How do you grip a stretch of helices where greasy and polar side chains sit side by side? This site on an antibiotic biosynthesis monooxygenase from Phnomibacter mixed phenylalanine and leucine with histidines, glutamines and charged residues, so a binder had to cover the hydrocarbon without leaving polar groups stranded. The binder was a nanobody, and every structure and binding effect described here was computed, not measured.

Target sequence: MQPLTRVVKLTLMPEHIEAFRQIFQEHKQHIAAFEGCLELNAYQDNQEPHVFFTISRWSHTQALDNYRYSEFFKLLWSRVKPMFAAKAVAHSMTVV

Starting nanobody: EVQLVESGGGLVQAGGSLRLSCVASGITVSTSYIAWYRQPPGNERDWVATIFKSTLMYADSVKGRFTVSRDNAKNTLYLQMNSLEPEDTATYYCWDLKKDIWGQGTLVTVSS

This is the structural model for those sequences.
């Protein structure tokens, strides 16, 4: 099984920046506790504070899929998706 | 009208045990995604444990010491806390993911 890195760019409506930060902070340990999650961080763009990137590393593709298709992800995503000013953009990548 | 009410907190010496309860109304614990969180004094809330259907998950800091369970007939969640340490001192909350509802919390103080 091959490890992978998942990057997600989130573009928020400005009035939701702080709410999103709090939601991520409160739940990041929970996300990281999914089996196969090796690392998880969120980053705010220094020049565009409404833009965030989440970067996570997973032991293999099924581990990421178990999280992405979980009831936890589905319900939490329904809370955050209305905060977006643009569609989330995601990439799953392998180190070269 | 969803409510979560925590109880069972108190003062306990290091190495001791406590069992917390979270009584739910307006939701059914057997089909709900519910988690325990704690907020140490002056700090942010930290995730502790989750129960959803047959899935149990625990924060690394409590694995082997804490056990989450539920009693569907009483619509209640429990957090059994063993081998308590002063670092476990916090207000403990239960939280429902779908409704984004928190209880009022129950204070646990672990003295050395």
């Amino acid at each position: 099984m091959q490890p992978l890195t998942r990057v997600v760019k989130l573009t928020l409506m400005p009035e939701h920046i702080e709410a999103f930060r709090q939601i991520f902070q409160e739940h990041k340990q929970h996300i990281a506790a999914f089996e196969g999650c090796l690392e998880l961080n969120a980053y705010q763009d220094n020049q565009e504070p409404h833009v965030f990137f989440t970067i996570s590393r997973w032991s293999h593709t099924q581990a990421l899929d178990n999280y992405r298709y979980s009831e936890f992800f589905k319900l939490l995503w329904s809370r955050v998706k209305p905060m977006f000013a643009a569609k989330a953009v995601a990439h799953s990548m392998t180190v070269v | 009208e969803v409510q979560l009410v925590e109880s069972g907190g108190g003062l306990v010496q290091a190495g001791g045990s406590l069992r917390l309860s979270c009584v739910a109304s307006g939701i059914t614990v057997s089909t709900s995604y519910i988690a325990w969180y704690r907020q140490p004094p002056g700090n942010e809330r930290d995730w502790v444990a989750t129960i959803f259907k047959s899935t149990l998950m625990y924060a690394d800091s409590v694995k082997g010491r804490f056990t989450v369970s539920r009693d569907n007939a009483k619509n209640t969640l429990y957090l059994q806390m063993n081998s308590l340490e002063p670092e476990d001192t916090a207000t403990y909350y239960c939280w429902d993911l779908k409704k984004d509802i928190w209880g009022q919390g129950t204070l646990v103080t672990v003295s050395s």

Numbering runs sequentially along each chain, not by an antibody scheme. Each mutant was built on the parent sequence, meaning the best nanobody up to that point.

The first mutant combined A59L in CDR2, where alanine had no steady contact, with L97I in CDR3, where leucine rested on target Phe72 and Leu75. The pair was predicted to be unfavorable for binding. No reliable model of the complex emerged to show why.

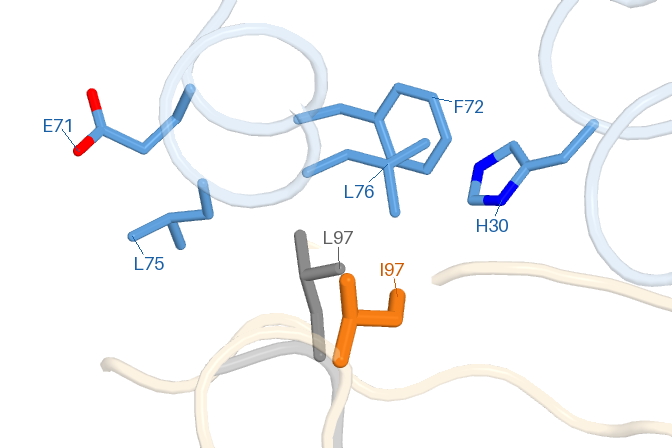
L97I overlaid on the parent's pose near target Phe72 and Leu75, with the old side chain gray, the new one orange and target residues blue. Here and below, any dashes link polar atoms that lie close in one sampled model; the discussion ignores those that don't recur across predictions.

Next, L97I came with M57T, which replaced a CDR2 methionine lying against target His30, Ala33 and Phe34. In this binder, the two were a computed setback for binding. Docking was uncertain, though threonine may have been too short to cover that patch.

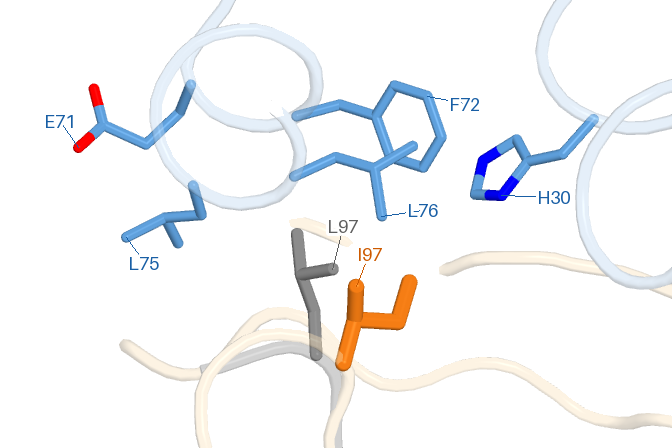
L97I superimposed on the parent's pose beside target Phe72 and Leu75.

Y33H and D100Y altered two polar contacts. Tyr33 in CDR1 had hydrogen-bonded to target His30 and touched Phe72, while Asp100 in CDR3 had formed a salt bridge with target Arg79. Modelled with the target, this mutant seemed a weaker binder. Its placement was unresolved, but tyrosine could not have supplied aspartate's charge.

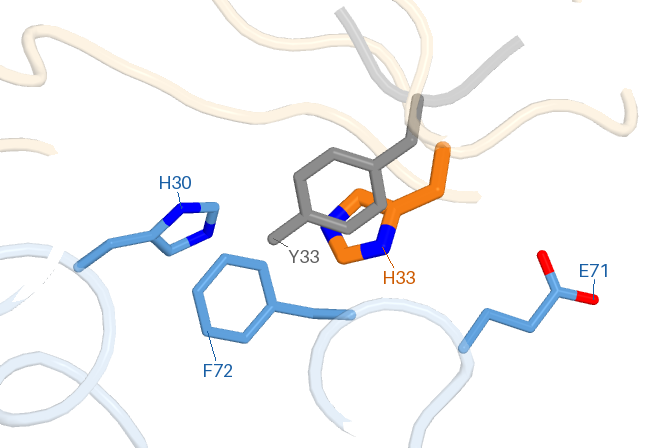
Y33H with target His30, Glu71 and Phe72.

Still on the starting sequence, M57R, A59L and L97I were combined with K98G, at a CDR3 lysine that grazed target Leu75. Together they produced a large gain in predicted binding, and all four entered the parent sequence. Arg57 hydrogen-bonded to the backbone of target Ala33 while lying against Ala33 and Phe34. Leu59 reached target Gln29, Ile97 kept target Phe72, and Gly98 brushed target Glu71. Target His30 also traded its hydrogen bond with binder Tyr33 for one with binder Tyr37. Since A59L and L97I had lost as a pair, M57R, K98G or both apparently made the difference, perhaps through arginine's long reach or glycine's flexibility.

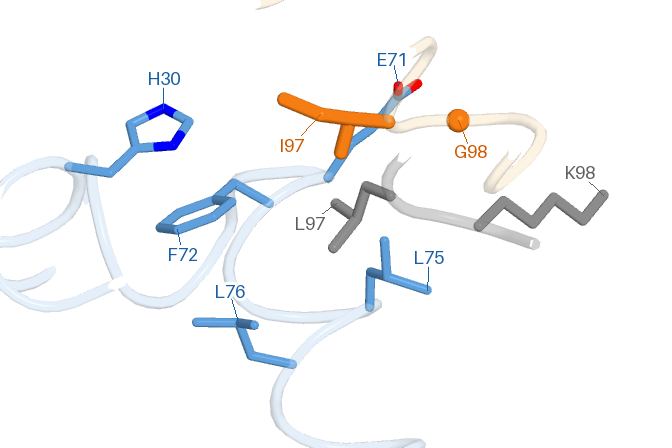
L97I and K98G near target Glu71, Phe72 and Leu75.

V29I in CDR1 and F52N in CDR2 changed residues with no steady target contact in this parent. The prediction was that the mutant probably bound better, so both were carried forward. Neither new residue made steady contact either. Binder Tyr33 picked up target Glu71, but the contacts did not clearly explain the gain.

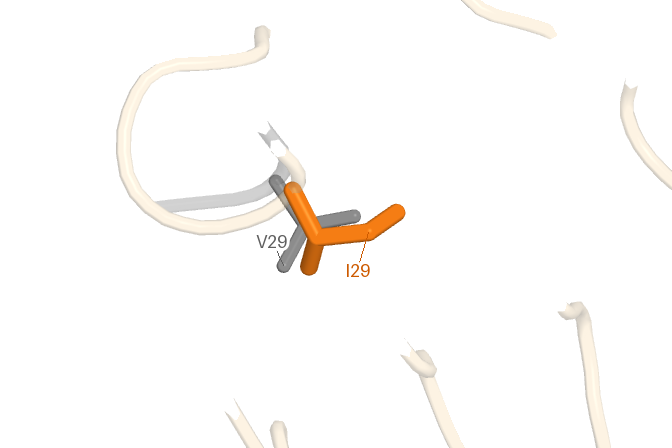
V29I, with no target residue near enough to draw.

Y33F and R57H followed. Tyr33 now lay against target Glu71 and Phe72, while Arg57 held the target's Ala33 backbone and formed a salt bridge with its Glu35. Predicted affinity fell far below the parent's. There was no dependable pose, but histidine, shorter and mostly uncharged, was an unlikely stand-in for arginine.

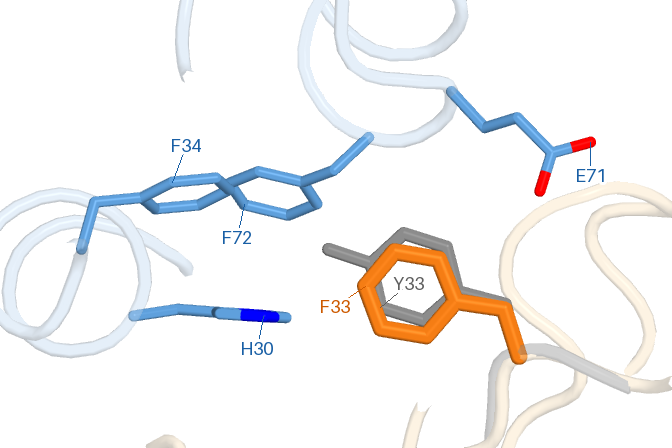
Y33F placed on the parent's pose among target His30, Glu71 and Phe72.

Y33R with R57H revisited the same residues and contacts. This combination was computed to be strongly unfavorable for binding, again without a settled pose. The shared R57H was a natural suspect, although both mutants had also lost the tyrosine.

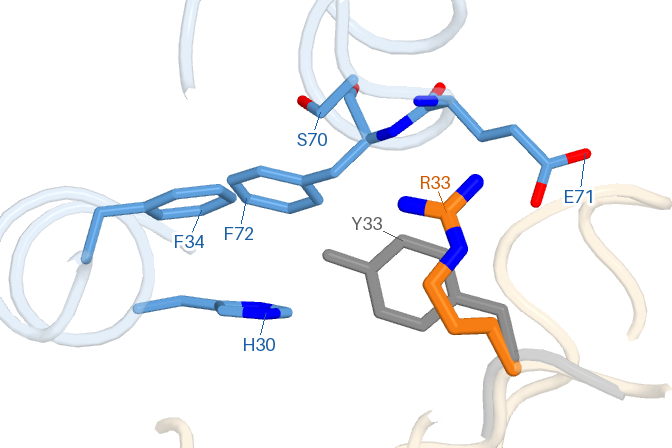
Y33R overlaid on the parent's pose near target His30, Glu71 and Phe72.

T50G, R57K, W95L and I97F spanned CDR2 and CDR3. Alongside Arg57's contacts, Thr50 had hydrogen-bonded to target His30, Trp95 had covered target His27, Phe72 and Leu75, and Ile97 had touched Phe72. Introduced together, they were a major setback for predicted binding. Gly50 made no steady contact, while Lys57 and Leu95 only skimmed the surface. Phe97 spread across target His27, Phe72, Leu75 and Leu76, but this apparently could not make up for shrinking the other three side chains.

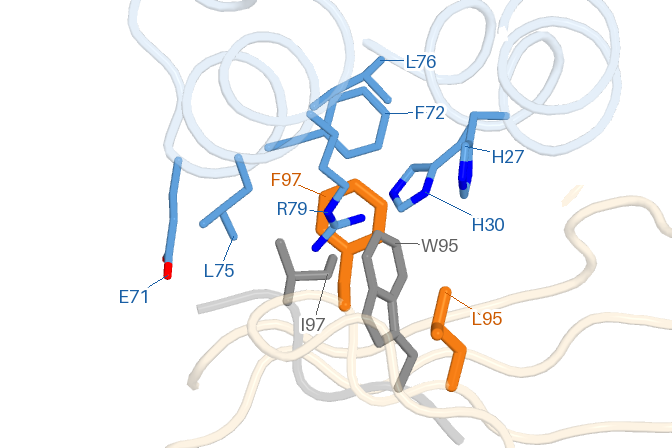
I97F and W95L with target His27, Phe72, Leu75 and Leu76.

I34M in CDR1 and S54D in CDR2 replaced residues that had no lasting contact with the target. The modelled mutant appeared to be a stronger binder and became the parent sequence. Neither newcomer engaged the target, but binder Tyr33 left target Glu71 and regained its packing and hydrogen bond with His30. An indirect nudge from the neighboring Met34 was one possible explanation.

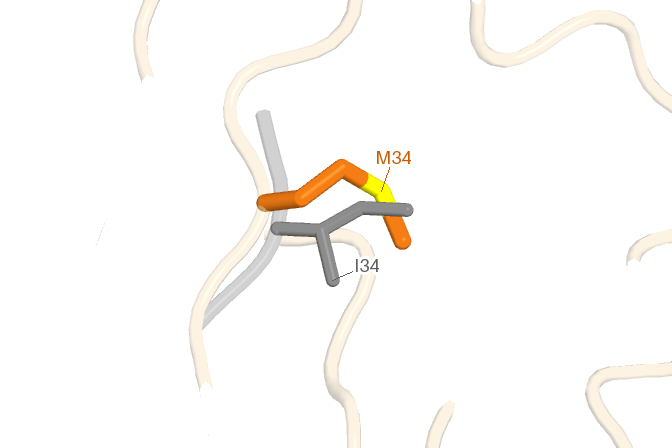
I34M, with no target residue within drawing range.

L59T, I97T, G98P and D100N came next. Leu59 had touched target Gln29, Ile97 had met target Glu71 and Phe72, Gly98 had grazed Glu71, and Asp100 had leaned on target Leu75 while pairing with Arg79. The set produced a large loss in computed binding. With no trustworthy pose, lost hydrocarbon, lost charge and a stiffer loop all remained candidate causes.

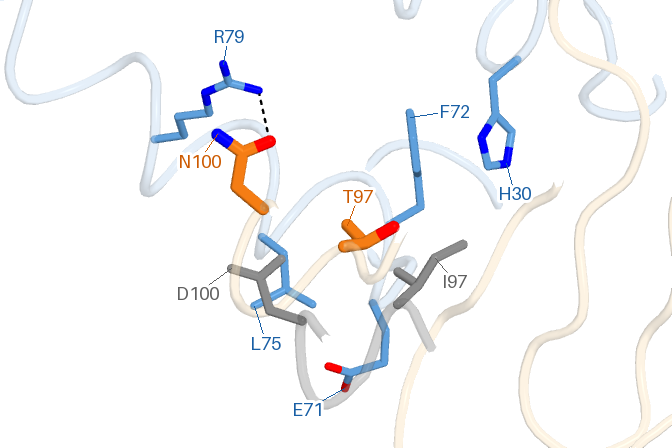
I97T and D100N near target Phe72, Leu75 and Arg79.

T50N and R57L changed the threonine beside target His30 and the arginine on target Ala33 and Phe34. Relative to the parent sequence, the mutant was expected to bind far worse. Its geometry was uncertain, but leucine's side chain had no way to donate a hydrogen bond to the target backbone, which may have mattered.

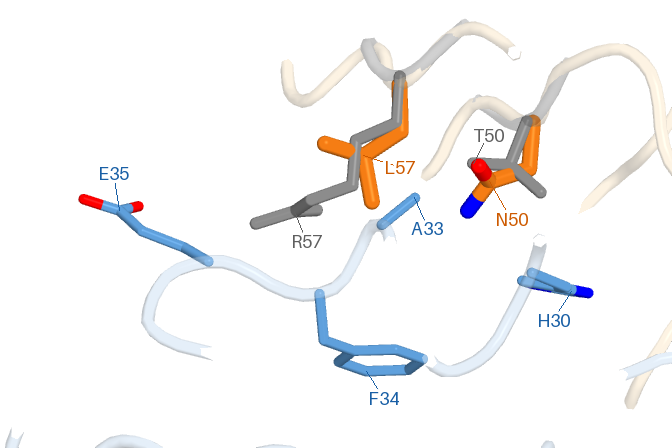
R57L and T50N set onto the parent's pose beside target His30, Ala33 and Phe34.

L59A and I97W replaced the leucine on target Gln29 and the isoleucine on target Glu71 and Phe72. Modelled affinity was sharply diminished. No convincing complex formed; alanine may have fallen short of Gln29, or tryptophan may have crowded the helix.

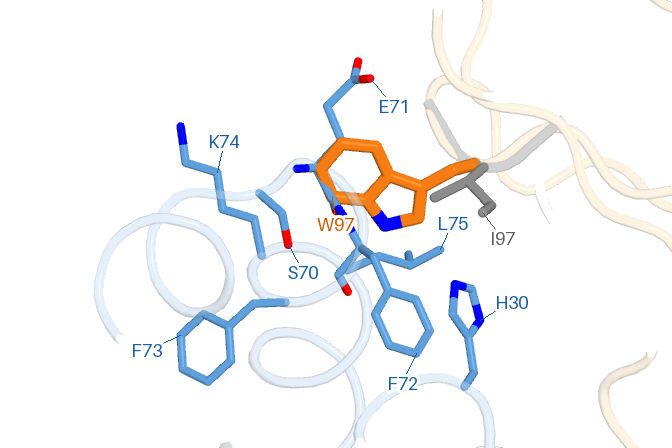
I97W superimposed on the parent's pose near target Glu71, Phe72 and Leu75.

T50W, R57F, I97V and D100M changed residues whose target partners included His30, Ala33, Phe72 and Arg79, respectively. They were predicted to be highly unfavorable for binding. The pose was unresolved, though losing both arginine's hydrogen bond and aspartate's salt bridge was a plausible cost.

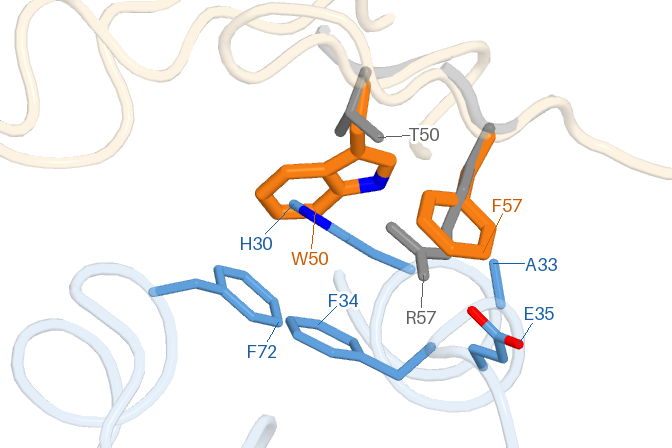
R57F and T50W overlaid on the parent's pose by target His30, Ala33 and Phe34.

W95H and D100G replaced the tryptophan spanning target His27, Phe72 and Leu75 and the aspartate paired with target Arg79. In this binder, they were a severe setback for computed binding. His95 only brushed target His27 and Arg79, and Gly100 scarcely reached Arg79. Binder Arg45, Arg57 and Leu59 also lost packing while Tyr33 and Glu44 gained some, suggesting that the smaller side chains let the interface shift.

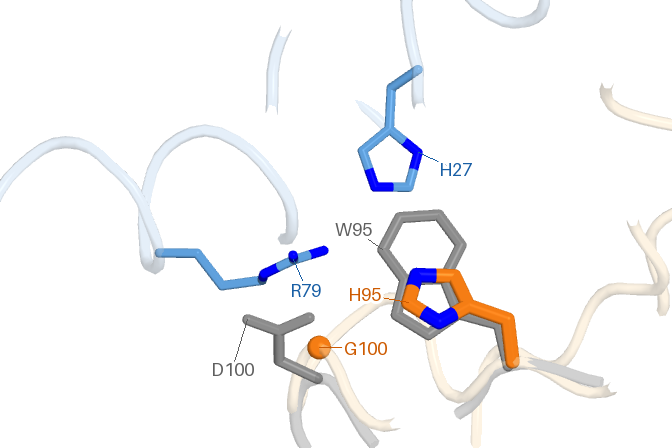
W95H and D100G near target His27 and Arg79, with the parent laid onto the mutant's pose.

Y33S and L59Y changed the tyrosine on target His30 and Phe72 and the leucine on target Gln29. In the modelled complex, this mutant looked like a much weaker binder. Tyr59 kept the packing on Gln29 and added a hydrogen bond, but Ser33 merely grazed target Glu71. Losing the ring at position 33 probably outweighed the new bond.

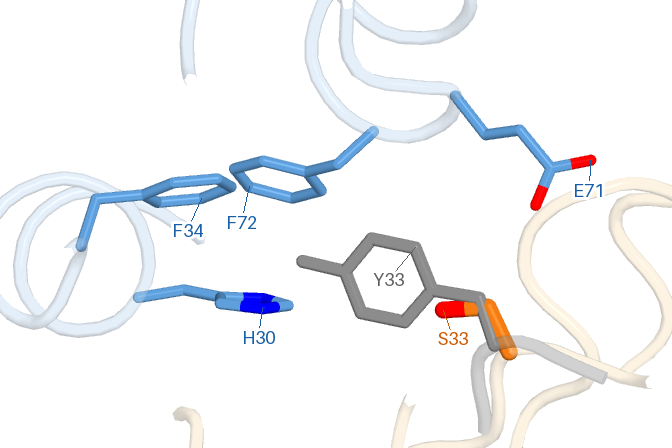
Y33S with target His30, Glu71 and Phe72.

Y33I, W95F, G98T and D100A altered two aromatics touching target Phe72, the glycine near target Glu71 and the partner of target Arg79. They produced a steep loss in predicted binding. No reliable pose was found, though reduced aromatic surface and the missing charge could both have contributed.

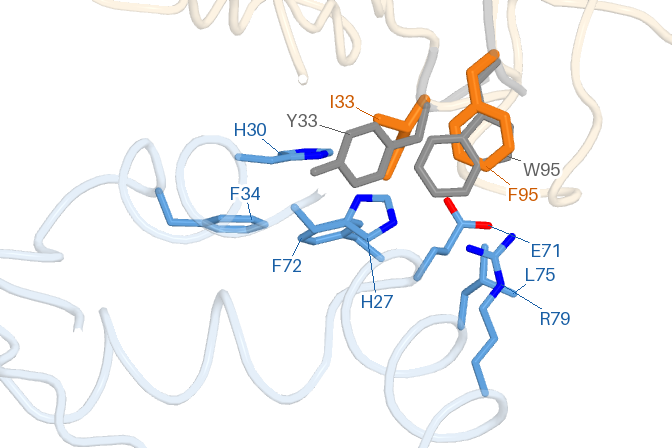
Y33I and W95F placed on the parent's pose among target His27, His30 and Phe72.

The best design carried V29I, I34M, F52N, S54D, M57R, A59L, L97I and K98G. Its interface was modelled with confidence, and it was predicted to bind far better than the starting nanobody.

Final sequence: EVQLVESGGGLVQAGGSLRLSCVASGITISTSYMAWYRQPPGNERDWVATINKDTLRYLDSVKGRFTVSRDNAKNTLYLQMNSLEPEDTATYYCWDIGKDIWGQGTLVTVSS

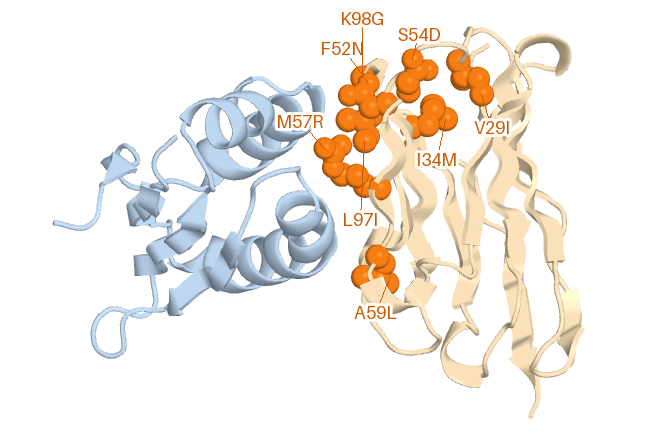
The final complex, with the target pale blue, the binder pale orange and side chains that differ from the start as orange spheres.

So what did this target want? Every mutant held several mutations, so preferences at single positions remained inferences. The predictions favored large aromatics around the target's histidines: Tyr33 hydrogen-bonding to His30 while touching Phe72, and Trp95 covering His27, Phe72 and Leu75. They favored a long hydrogen-bond donor, Arg57, at the target's Ala33 backbone, and an acid, Asp100, opposite its Arg79. Moderately sized Thr50, Leu59 and Ile97 filled in against target His30, Gln29 and Phe72, respectively. The binder's framework contributed too, though these residues were never varied: Tyr37 bonded to both histidines, Arg45 paired with target Glu26, and Trp47 lay across target Gln29, His30 and Ala33.

The predictions argued against shrinking those aromatics or giving up those polar anchors. Every mutant that replaced binder Tyr33, Thr50, Arg57, Trp95 or Asp100 fared worse, even when it gained contacts elsewhere, while the later gains came from CDR positions that did not steadily touch the target.